The target is a SpoVT-AbrB domain-containing protein from the Thermococcaceae, a family of heat-loving archaea. The site we are looking at combines a helix with strands and loops from both ends of the chain, and our binder is a nanobody.

Here is the target: MDVLAKFHTTVHRIGRIIIPAGTRKFYGIEQGDFVEIKIVKYEGEEPKEGTFTARVGEQGSVIIPKALRDVIGIKPGEVIEVLLLGHYKPRN

And here is the starting nanobody: EVQLVESGGGLVQPGGSLRLSCAASGFTVRTYTMGWFRQAPGQEREFVAAIHPYDGSTDYSDSAEGRFTISRDNAKNTVYLQMNSLKPEDTGVYFCARRGGSRYGTPKPVWGQGTQVTVSS

Predicted structure:
Amino acid sequence: MDVLAKFHTTVHRIGRIIIPAGTRKFYGIEQGDFVEIKIVKYEGEEPKEGTFTARVGEQGSVIIPKALRDVIGIKPGEVIEVLLLGHYKPRN
Amino acid sequence: EVQLVESGGGLVQPGGSLRLSCAASGFTVRTYTMGWFRQAPGQEREFVAAIHPYDGSTDYSDSAEGRFTISRDNAKNTVYLQMNSLKPEDTGVYFCARRGGSRYGTPKPVWGQGTQVTVSS
């Protein structure tokens, strides 16, 4: 499956990141939807990465799971690379 | 058949300008969200700009804001990307895209073939 979009974003407290508005509007991503995301942190010669699914909150926010943040070593204030892999609407 | 054909790419000096064109057939550009994405060598595709149906509201990536302008000519069924103040990091293949739609799955855009932009001294 092709990557829908690549972007860089700052990690905020509690692992919150924002999907940029242009990307969200292009793909029709709204609050309450689900996204599949791969995050990449470049450190030294080998990148650290992980994939998760999250529910989109207000203003395009998603939370990186704590377990993943701990494994990769992601801290607030860092800029990471994000690959948007999937977008799914909730079923009624 | 739906098709998107990009043109206007080329080699340009830093600080230069290019205007990319995306000629659409098989649908009306005014009724869809249309966008530009770019892909640098060895990288994944990233969002650059979008223009939305009817009212023509626009969105830009942080890197494009203030330097690039997306527009459309509904009579020619064509979307444009005016790129000013180009930098080496703008180098890549630029793709025109029409937003796809899926109620329960990942949207599948229609993509053009891409046009190469190289910014080099």
């Amino acid at each position: 499956m092709d990557v829908l979009a690549k972007f860089h974003t700052t990690v905020h407290r509690i692992g919150r990141i924002i999907i940029p508005a242009g990307t969200r509007k292009f793909y029709g991503i709204e609050q309450g939807d689900f996204v599949e995301i791969k995050i990449v942190k470049y450190e030294g010669e080998e990148p650290k990465e992980g994939t998760f699914t999250a529910r989109v909150g207000e203003q395009g926010s998603v939370i990186i799971p704590k377990a993943l943040r701990d494994v990769i070593g992601i801290k607030p204030g860092e800029v990471i690379e994000v690959l948007l892999l999937g977008h799914y609407k909730p079923r009624n | 058949e739906v098709q998107l054909v990009e043109s206007g790419g080329g080699l340009v000096q830093p600080g230069g300008s290019l205007r990319l064109s995306c000629a659409a057939s098989g649908f009306t550009v005014r009724t869809y969200t249309m966008g530009w994405f770019r892909q640098a060598p060895g990288q994944e595709r990233e969002f650059v700009a979008a223009i939305h149906p009817y009212d023509g509201s626009t969105d830009y990536s942080d890197s494009a804001e203030g330097r690039f302008t997306i527009s459309r000519d509904n009579a020619k069924n064509t979307v444009y990307l005016q790129m000013n103040s180009l930098k080496p990091e703008d180098t890549g293949v630029y793709f025109c895209a029409r937003r796809g739609g899926s109620r329960y799955g990942t949207p599948k855009p229609v993509w053009g073939q891409g046009t190469q932009v190289t910014v080099s001294s």

Residues are numbered straight along each chain, without an antibody numbering scheme. Every structure and every effect of a mutation comes from computational prediction, with nothing measured.

At the start, the nanobody's Thr33, Phe37, Phe47, Ala97, Arg99 and Pro109 gather around Phe26 on the target's helix. Its His52 and Asp59 meet the neighbouring target Lys25, while framework residues 43 to 46 run past target Lys6. This is our first working design.

We begin in CDR2, mutating aspartate 59 to glutamate, and the design ranks far lower. Asp59 lies against target Gly22 and Lys25 and forms a salt bridge with the lysine; with glutamate, the nanobody has no reliable placement. The charge is unchanged, so the extra methylene probably spoils the fit.

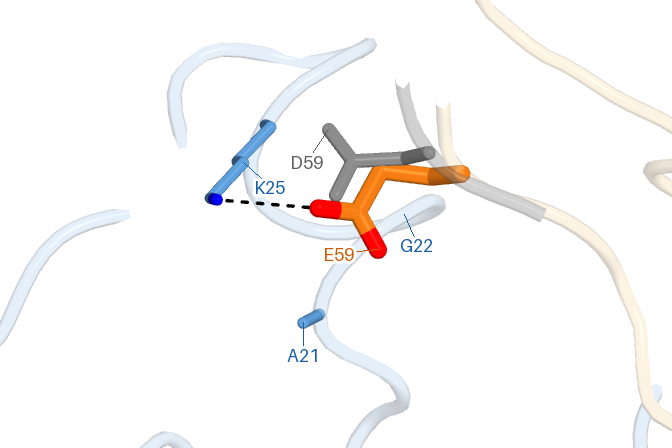
Aspartate 59 (gray) to glutamate (orange), with target Ala21, Gly22 and Lys25 in blue. Dashes in these pictures mark polar contacts in a single prediction; the text follows the consensus of the predictions, so the two can differ.

In CDR3, changing lysine 108 to valine leaves the ranking about where it was. Neither side chain keeps a steady hold on the target. Elsewhere, binder Phe47 and Asp59 stop packing against target Phe26 and Lys25, respectively, at no evident cost. We keep the lysine.

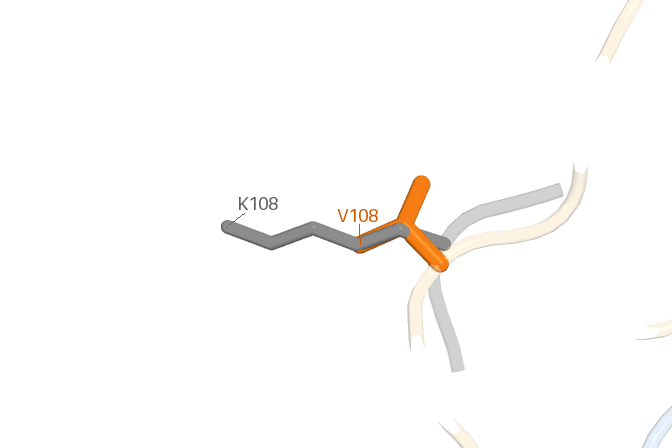
Lysine 108 to valine, with no target residue near enough to draw.

Mutating glycine 35 to threonine, in CDR1, gives a much poorer predicted binder. Gly35 just grazes target Phe26, and the variant cannot be placed with confidence. A branched side chain may take up room that the target's ring needs.

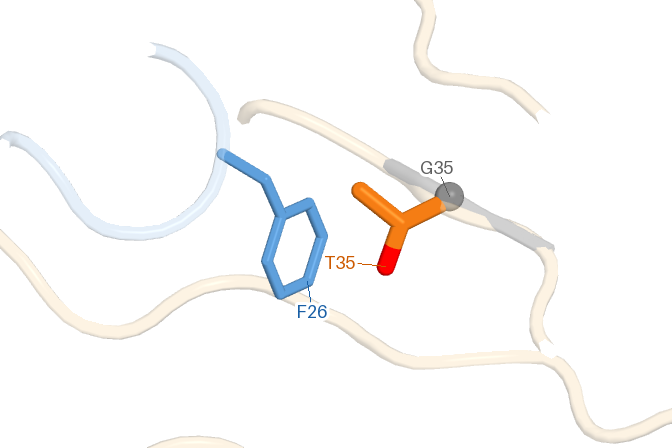
Glycine 35 to threonine, overlaid on the earlier pose beside target Phe26.

With tyrosine 104 to glutamine, in CDR3, predicted binding hardly changes. Neither residue makes a consistent target contact, and although binder Phe47 again slips off target Phe26, the ranking holds. The working design stays as it is.

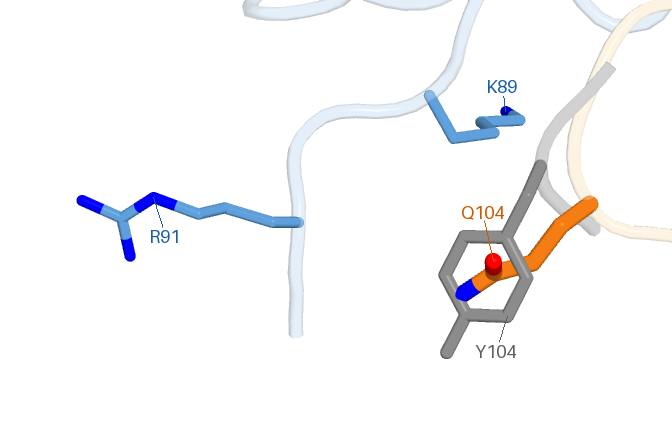
Tyrosine 104 to glutamine, near target Lys89 and Arg91.

Next door we change arginine 103 to lysine, and the modelled interface improves. The arginine only brushes target Lys89, the lysine has no steady partner, and binder Asp59 loses its packing against target Lys25 while keeping the salt bridge. These contacts do not explain the gain. Lys103 enters the working design.

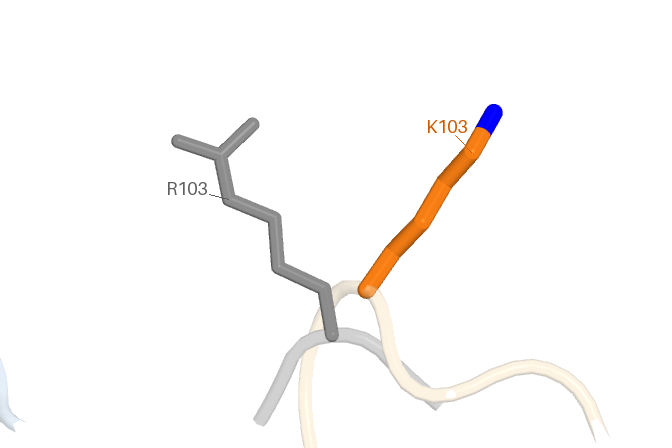
Arginine 103 to lysine, with no target residue within drawing range.

Now we combine aspartate 59 to methionine, alanine 97 to isoleucine and arginine 98 to serine. The modelled interface deteriorates sharply, leaving no dependable pose. Methionine cannot make the salt bridge to target Lys25. In CDR3, isoleucine adds bulk where Ala97 meets target Phe26, and serine replaces an arginine that skims the same ring. Any of these could be responsible.

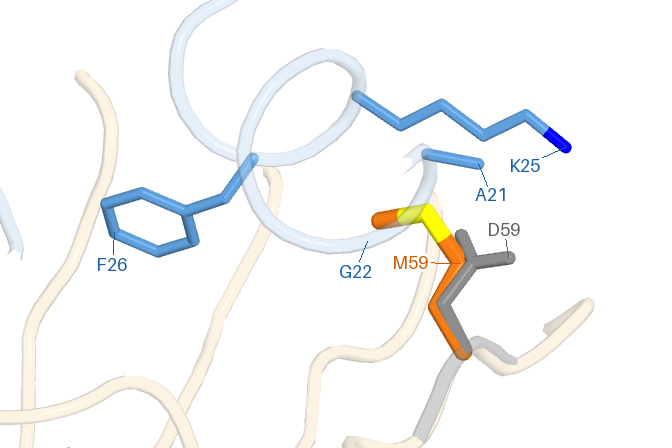
Aspartate 59 to methionine, overlaid on the earlier pose with target Ala21, Gly22, Lys25 and Phe26.

Changing proline 107 to alanine, in CDR3, is predicted to improve binding. The proline rests on target His87, whereas alanine has no lasting contact. The gains appear elsewhere: binder Arg99 adds a hydrogen bond to the backbone of target Phe26, and binder Lys108 forms a salt bridge with target Asp2. Removing proline's constraint may let the loop settle differently. We carry Ala107 forward.

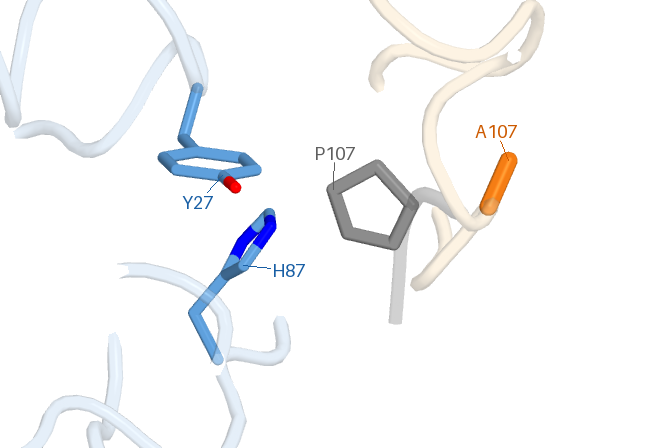
Proline 107 to alanine, beside target Tyr27 and His87.

Taking lysine 103 back to arginine now makes little difference to the ranking. Here the lysine lightly touches target Lys89 and the arginine has no stable contact, while binder Thr106 loses a hydrogen bond to the backbone of target His87. Lysine's earlier advantage seems to depend on the surrounding loop. The working design keeps Lys103.

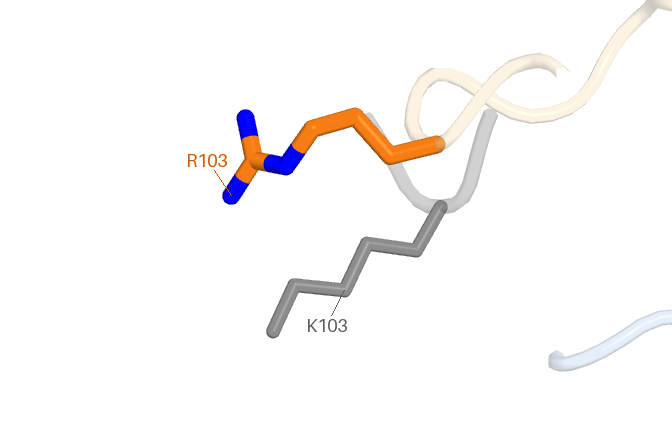
Lysine 103 to arginine, with no target residue close enough to show.

In CDR1 we mutate threonine 33 to proline, and the design ranks much lower. Thr33 packs against target Phe26, which proline scarcely reaches. Binder Ala50 comes onto that ring as Phe47 leaves it, and Thr106 loses its hydrogen bond to target His87. Proline's restricted backbone plausibly reshapes the pocket.

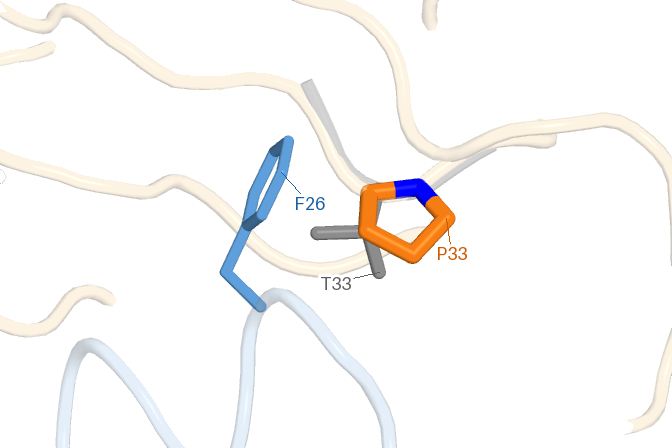
Threonine 33 to proline, next to target Phe26.

Within CDR3 we change glycine 101 to serine, lysine 103 to arginine and tyrosine 104 to arginine. The result is a better predicted binder. Position 101 still has no steady contact, and position 103 still only grazes target Lys89. But where Tyr104 merely brushed Lys89, Arg104 makes a backbone-to-backbone hydrogen bond with it and lies against target Arg91, despite their like charges. Binder Thr106 also gains packing on target Leu4 and Gly86 and a main-chain hydrogen bond with His87.

This backbone pairing could explain the improvement, though we cannot credit any one mutation. All three go into the working design.

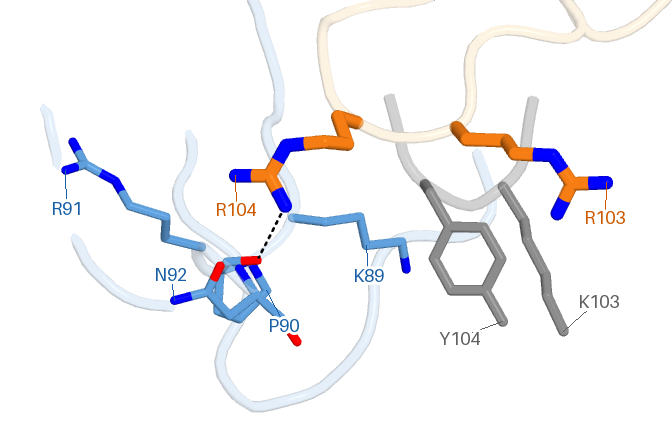
Tyrosine 104 to arginine and lysine 103 to arginine, with target Lys89, Pro90, Arg91 and Asn92.

Mutating alanine 97 to phenylalanine is predicted to impair binding severely. Alanine's methyl group sits against target Phe26, and with a ring in its place no trustworthy pose emerges. The pocket probably lacks the space, which would also fit the earlier design containing isoleucine here.

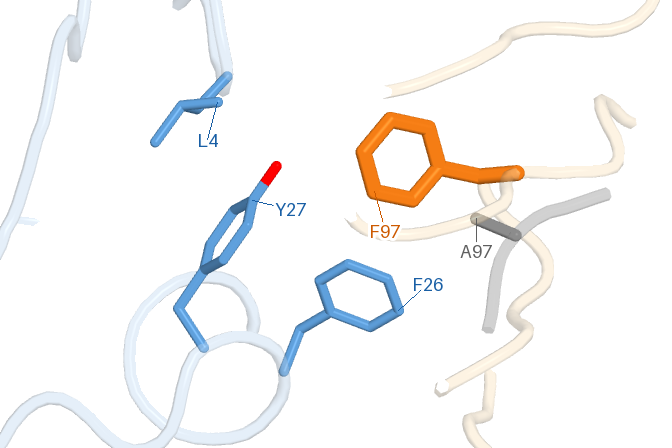
Alanine 97 to phenylalanine, among target Leu4, Phe26 and Tyr27.

When we change arginine 99 to glutamate, also in CDR3, the ranking falls steeply. Arg99 packs against target Phe26 and hydrogen-bonds to the backbone of Lys25 and Phe26; the variant's placement is uncertain. Glutamate is shorter and cannot donate those bonds, and its negative charge is likely unwelcome near the helix's backbone carbonyls.

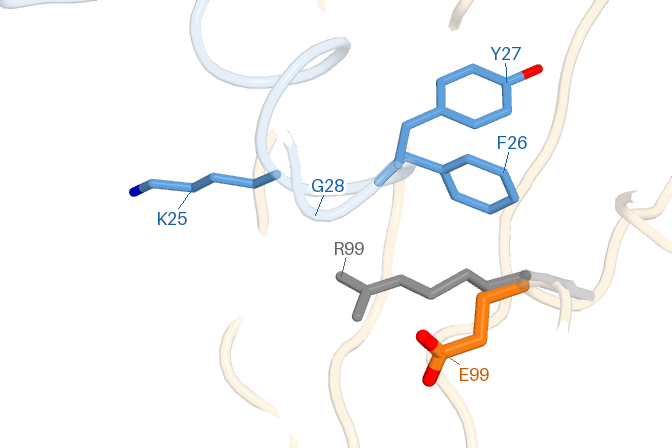
Arginine 99 to glutamate, overlaid on the earlier pose with target Lys25, Phe26, Tyr27 and Gly28.

Further along the loop, glycine 105 to threonine ranks about level with the working design. Glycine skims target His87 and Tyr88, and threonine packs against Tyr88. There appears to be room for a side chain, but the added contact brings no clear benefit, so Gly105 stays.

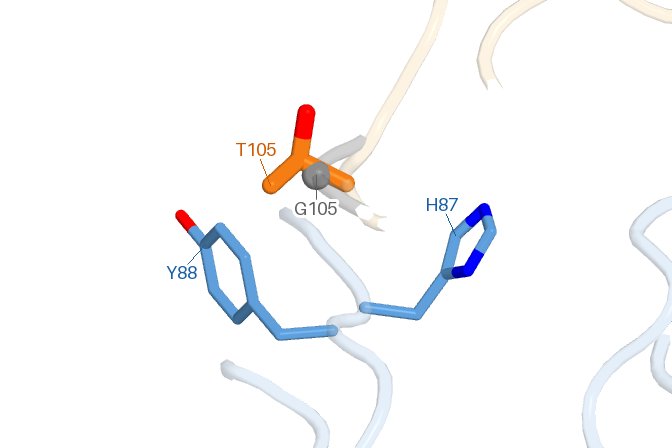
Glycine 105 to threonine, beside target His87 and Tyr88.

Together, glycine 35 to leucine, aspartate 59 to valine and proline 109 to aspartate make a far poorer predicted binder. No convincing pose remains. Leucine may crowd target Phe26, valine gives up the salt bridge to target Lys25, and aspartate puts a charge where Pro109 lay against target Phe26 and Tyr27. We cannot separate their effects.

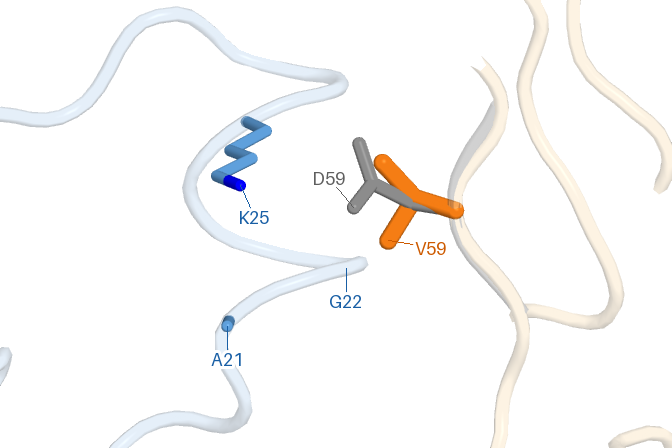
Aspartate 59 to valine, overlaid on the earlier pose with target Ala21, Gly22 and Lys25.

We revisit lysine 108 to valine in the altered loop, and predicted binding is again essentially unchanged. Lys108 now makes only glancing contact with target Asp2, and valine has no regular partner, so there seems little to lose. The lysine remains.

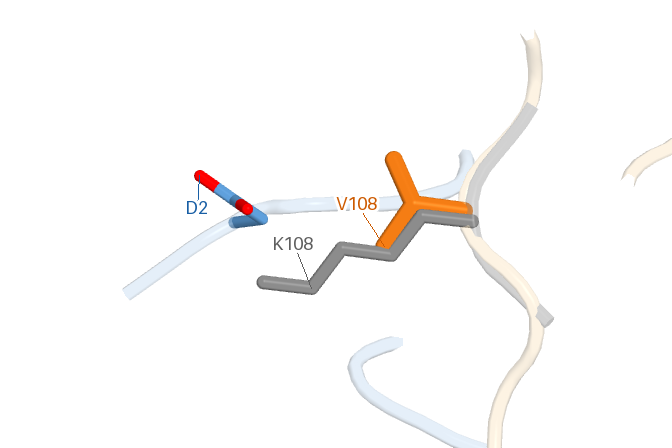
Lysine 108 to valine, near target Asp2.

With histidine 52 to threonine, threonine 106 to serine and lysine 108 to glutamate, the modelled interface deteriorates greatly. In CDR2, Thr52 hardly reaches target Lys25, where histidine packed. Ser106 keeps none of threonine's steady contacts with target Leu4, Gly86 and His87, and Glu108 loses the light touch on target Asp2, which may repel it. Binder Asp59 gains contact with target Ala21, but target Phe26 loses its packing with Phe47 and its hydrogen bond from Arg99. The damage may well be shared.

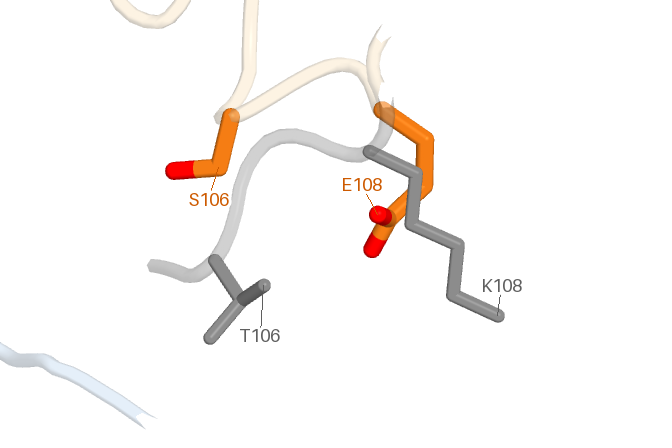
Threonine 106 to serine and lysine 108 to glutamate, with the old binder overlaid on the new pose and no target residue near enough to draw.

Combining glycine 35 to leucine, arginine 98 to phenylalanine and arginine 99 to threonine sends the design far down the ranking. All three original residues touch target Phe26, the first two only lightly, and the variant has no reliable pose. Crowding the ring and losing Arg99's hydrogen bonds are both plausible causes.

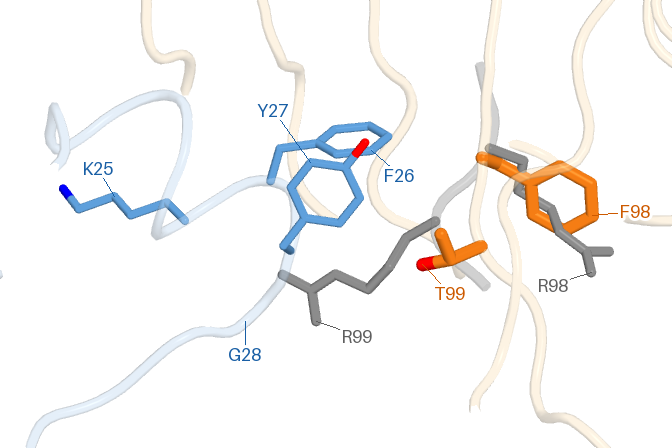
Arginine 99 to threonine and arginine 98 to phenylalanine, overlaid on the earlier pose with target Lys25, Phe26, Tyr27 and Gly28.

Changing histidine 52 to tyrosine, alanine 107 to glutamine and lysine 108 to glutamate is predicted to impair binding heavily. Tyr52 still rests on target Lys25. Gln107 keeps alanine's faint contact with target His87 but not Tyr27, and Glu108 no longer brushes target Asp2. Binder Phe47 and Asp59 stop packing on target Phe26 and Lys25, respectively, and Arg99 loses its hydrogen bond to Phe26. Both designs with Glu108 fare badly, but both also replace His52, so the cause stays open.

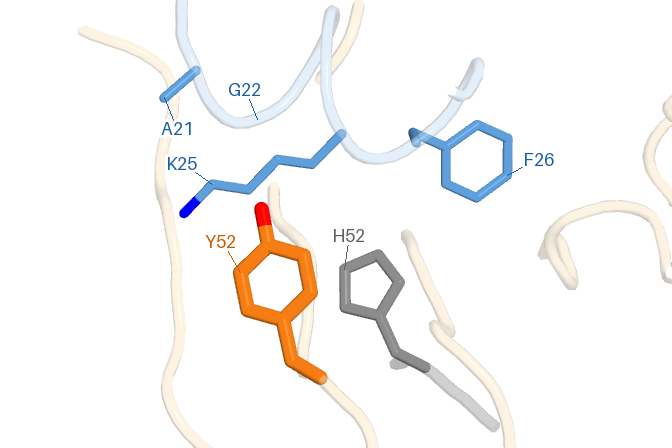
Histidine 52 to tyrosine, with target Ala21, Gly22, Lys25 and Phe26.

Our best design overall therefore carries glycine 101 to serine, tyrosine 104 to arginine and proline 107 to alanine, with position 103 back at its original arginine. It ranks far higher than the start, and its interface is predicted with confidence.

Here is its sequence: EVQLVESGGGLVQPGGSLRLSCAASGFTVRTYTMGWFRQAPGQEREFVAAIHPYDGSTDYSDSAEGRFTISRDNAKNTVYLQMNSLKPEDTGVYFCARRGSSRRGTAKPVWGQGTQVTVSS

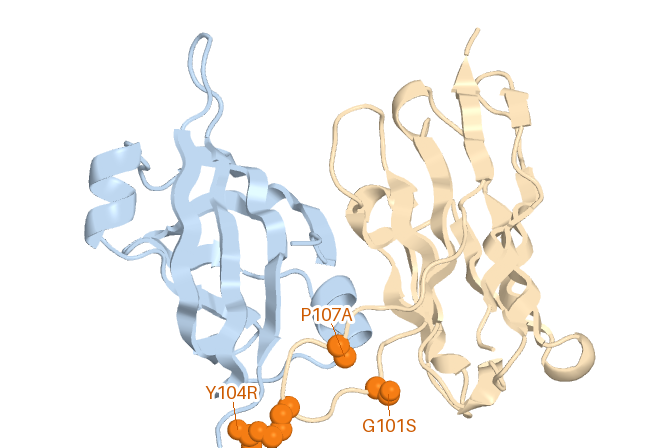
The final complex, with the target pale blue, the binder pale orange and the side chains that differ from the start as orange spheres.

So what does this target want from a binder? The predictions favor a snug pocket for its Phe26, lined by the nanobody's Thr33, aromatic Phe37 and Phe47, and nonpolar Pro109, with small residues at 35 and 97. They favor a long hydrogen-bond donor, arginine, at 99 to reach the helix backbone, and a short acid, aspartate, at 59 to meet target Lys25 alongside His52. Framework residues 43 to 46 stay against target Lys6, though no mutation tests them.

In CDR3, the predictions favor alanine over proline at 107, and a loop whose Arg104 and Thr106 pair with the backbone of target Lys89 and His87. Binder positions 103, 105 and 108 allow some variation. What they advise against is bulk in the pocket, proline at 33, a longer acid at 59 and a reversed charge at 99. With less certainty, since these mutations appear only in combinations, they also disfavor replacing His52 or Thr106 and putting an acid at 108 or 109.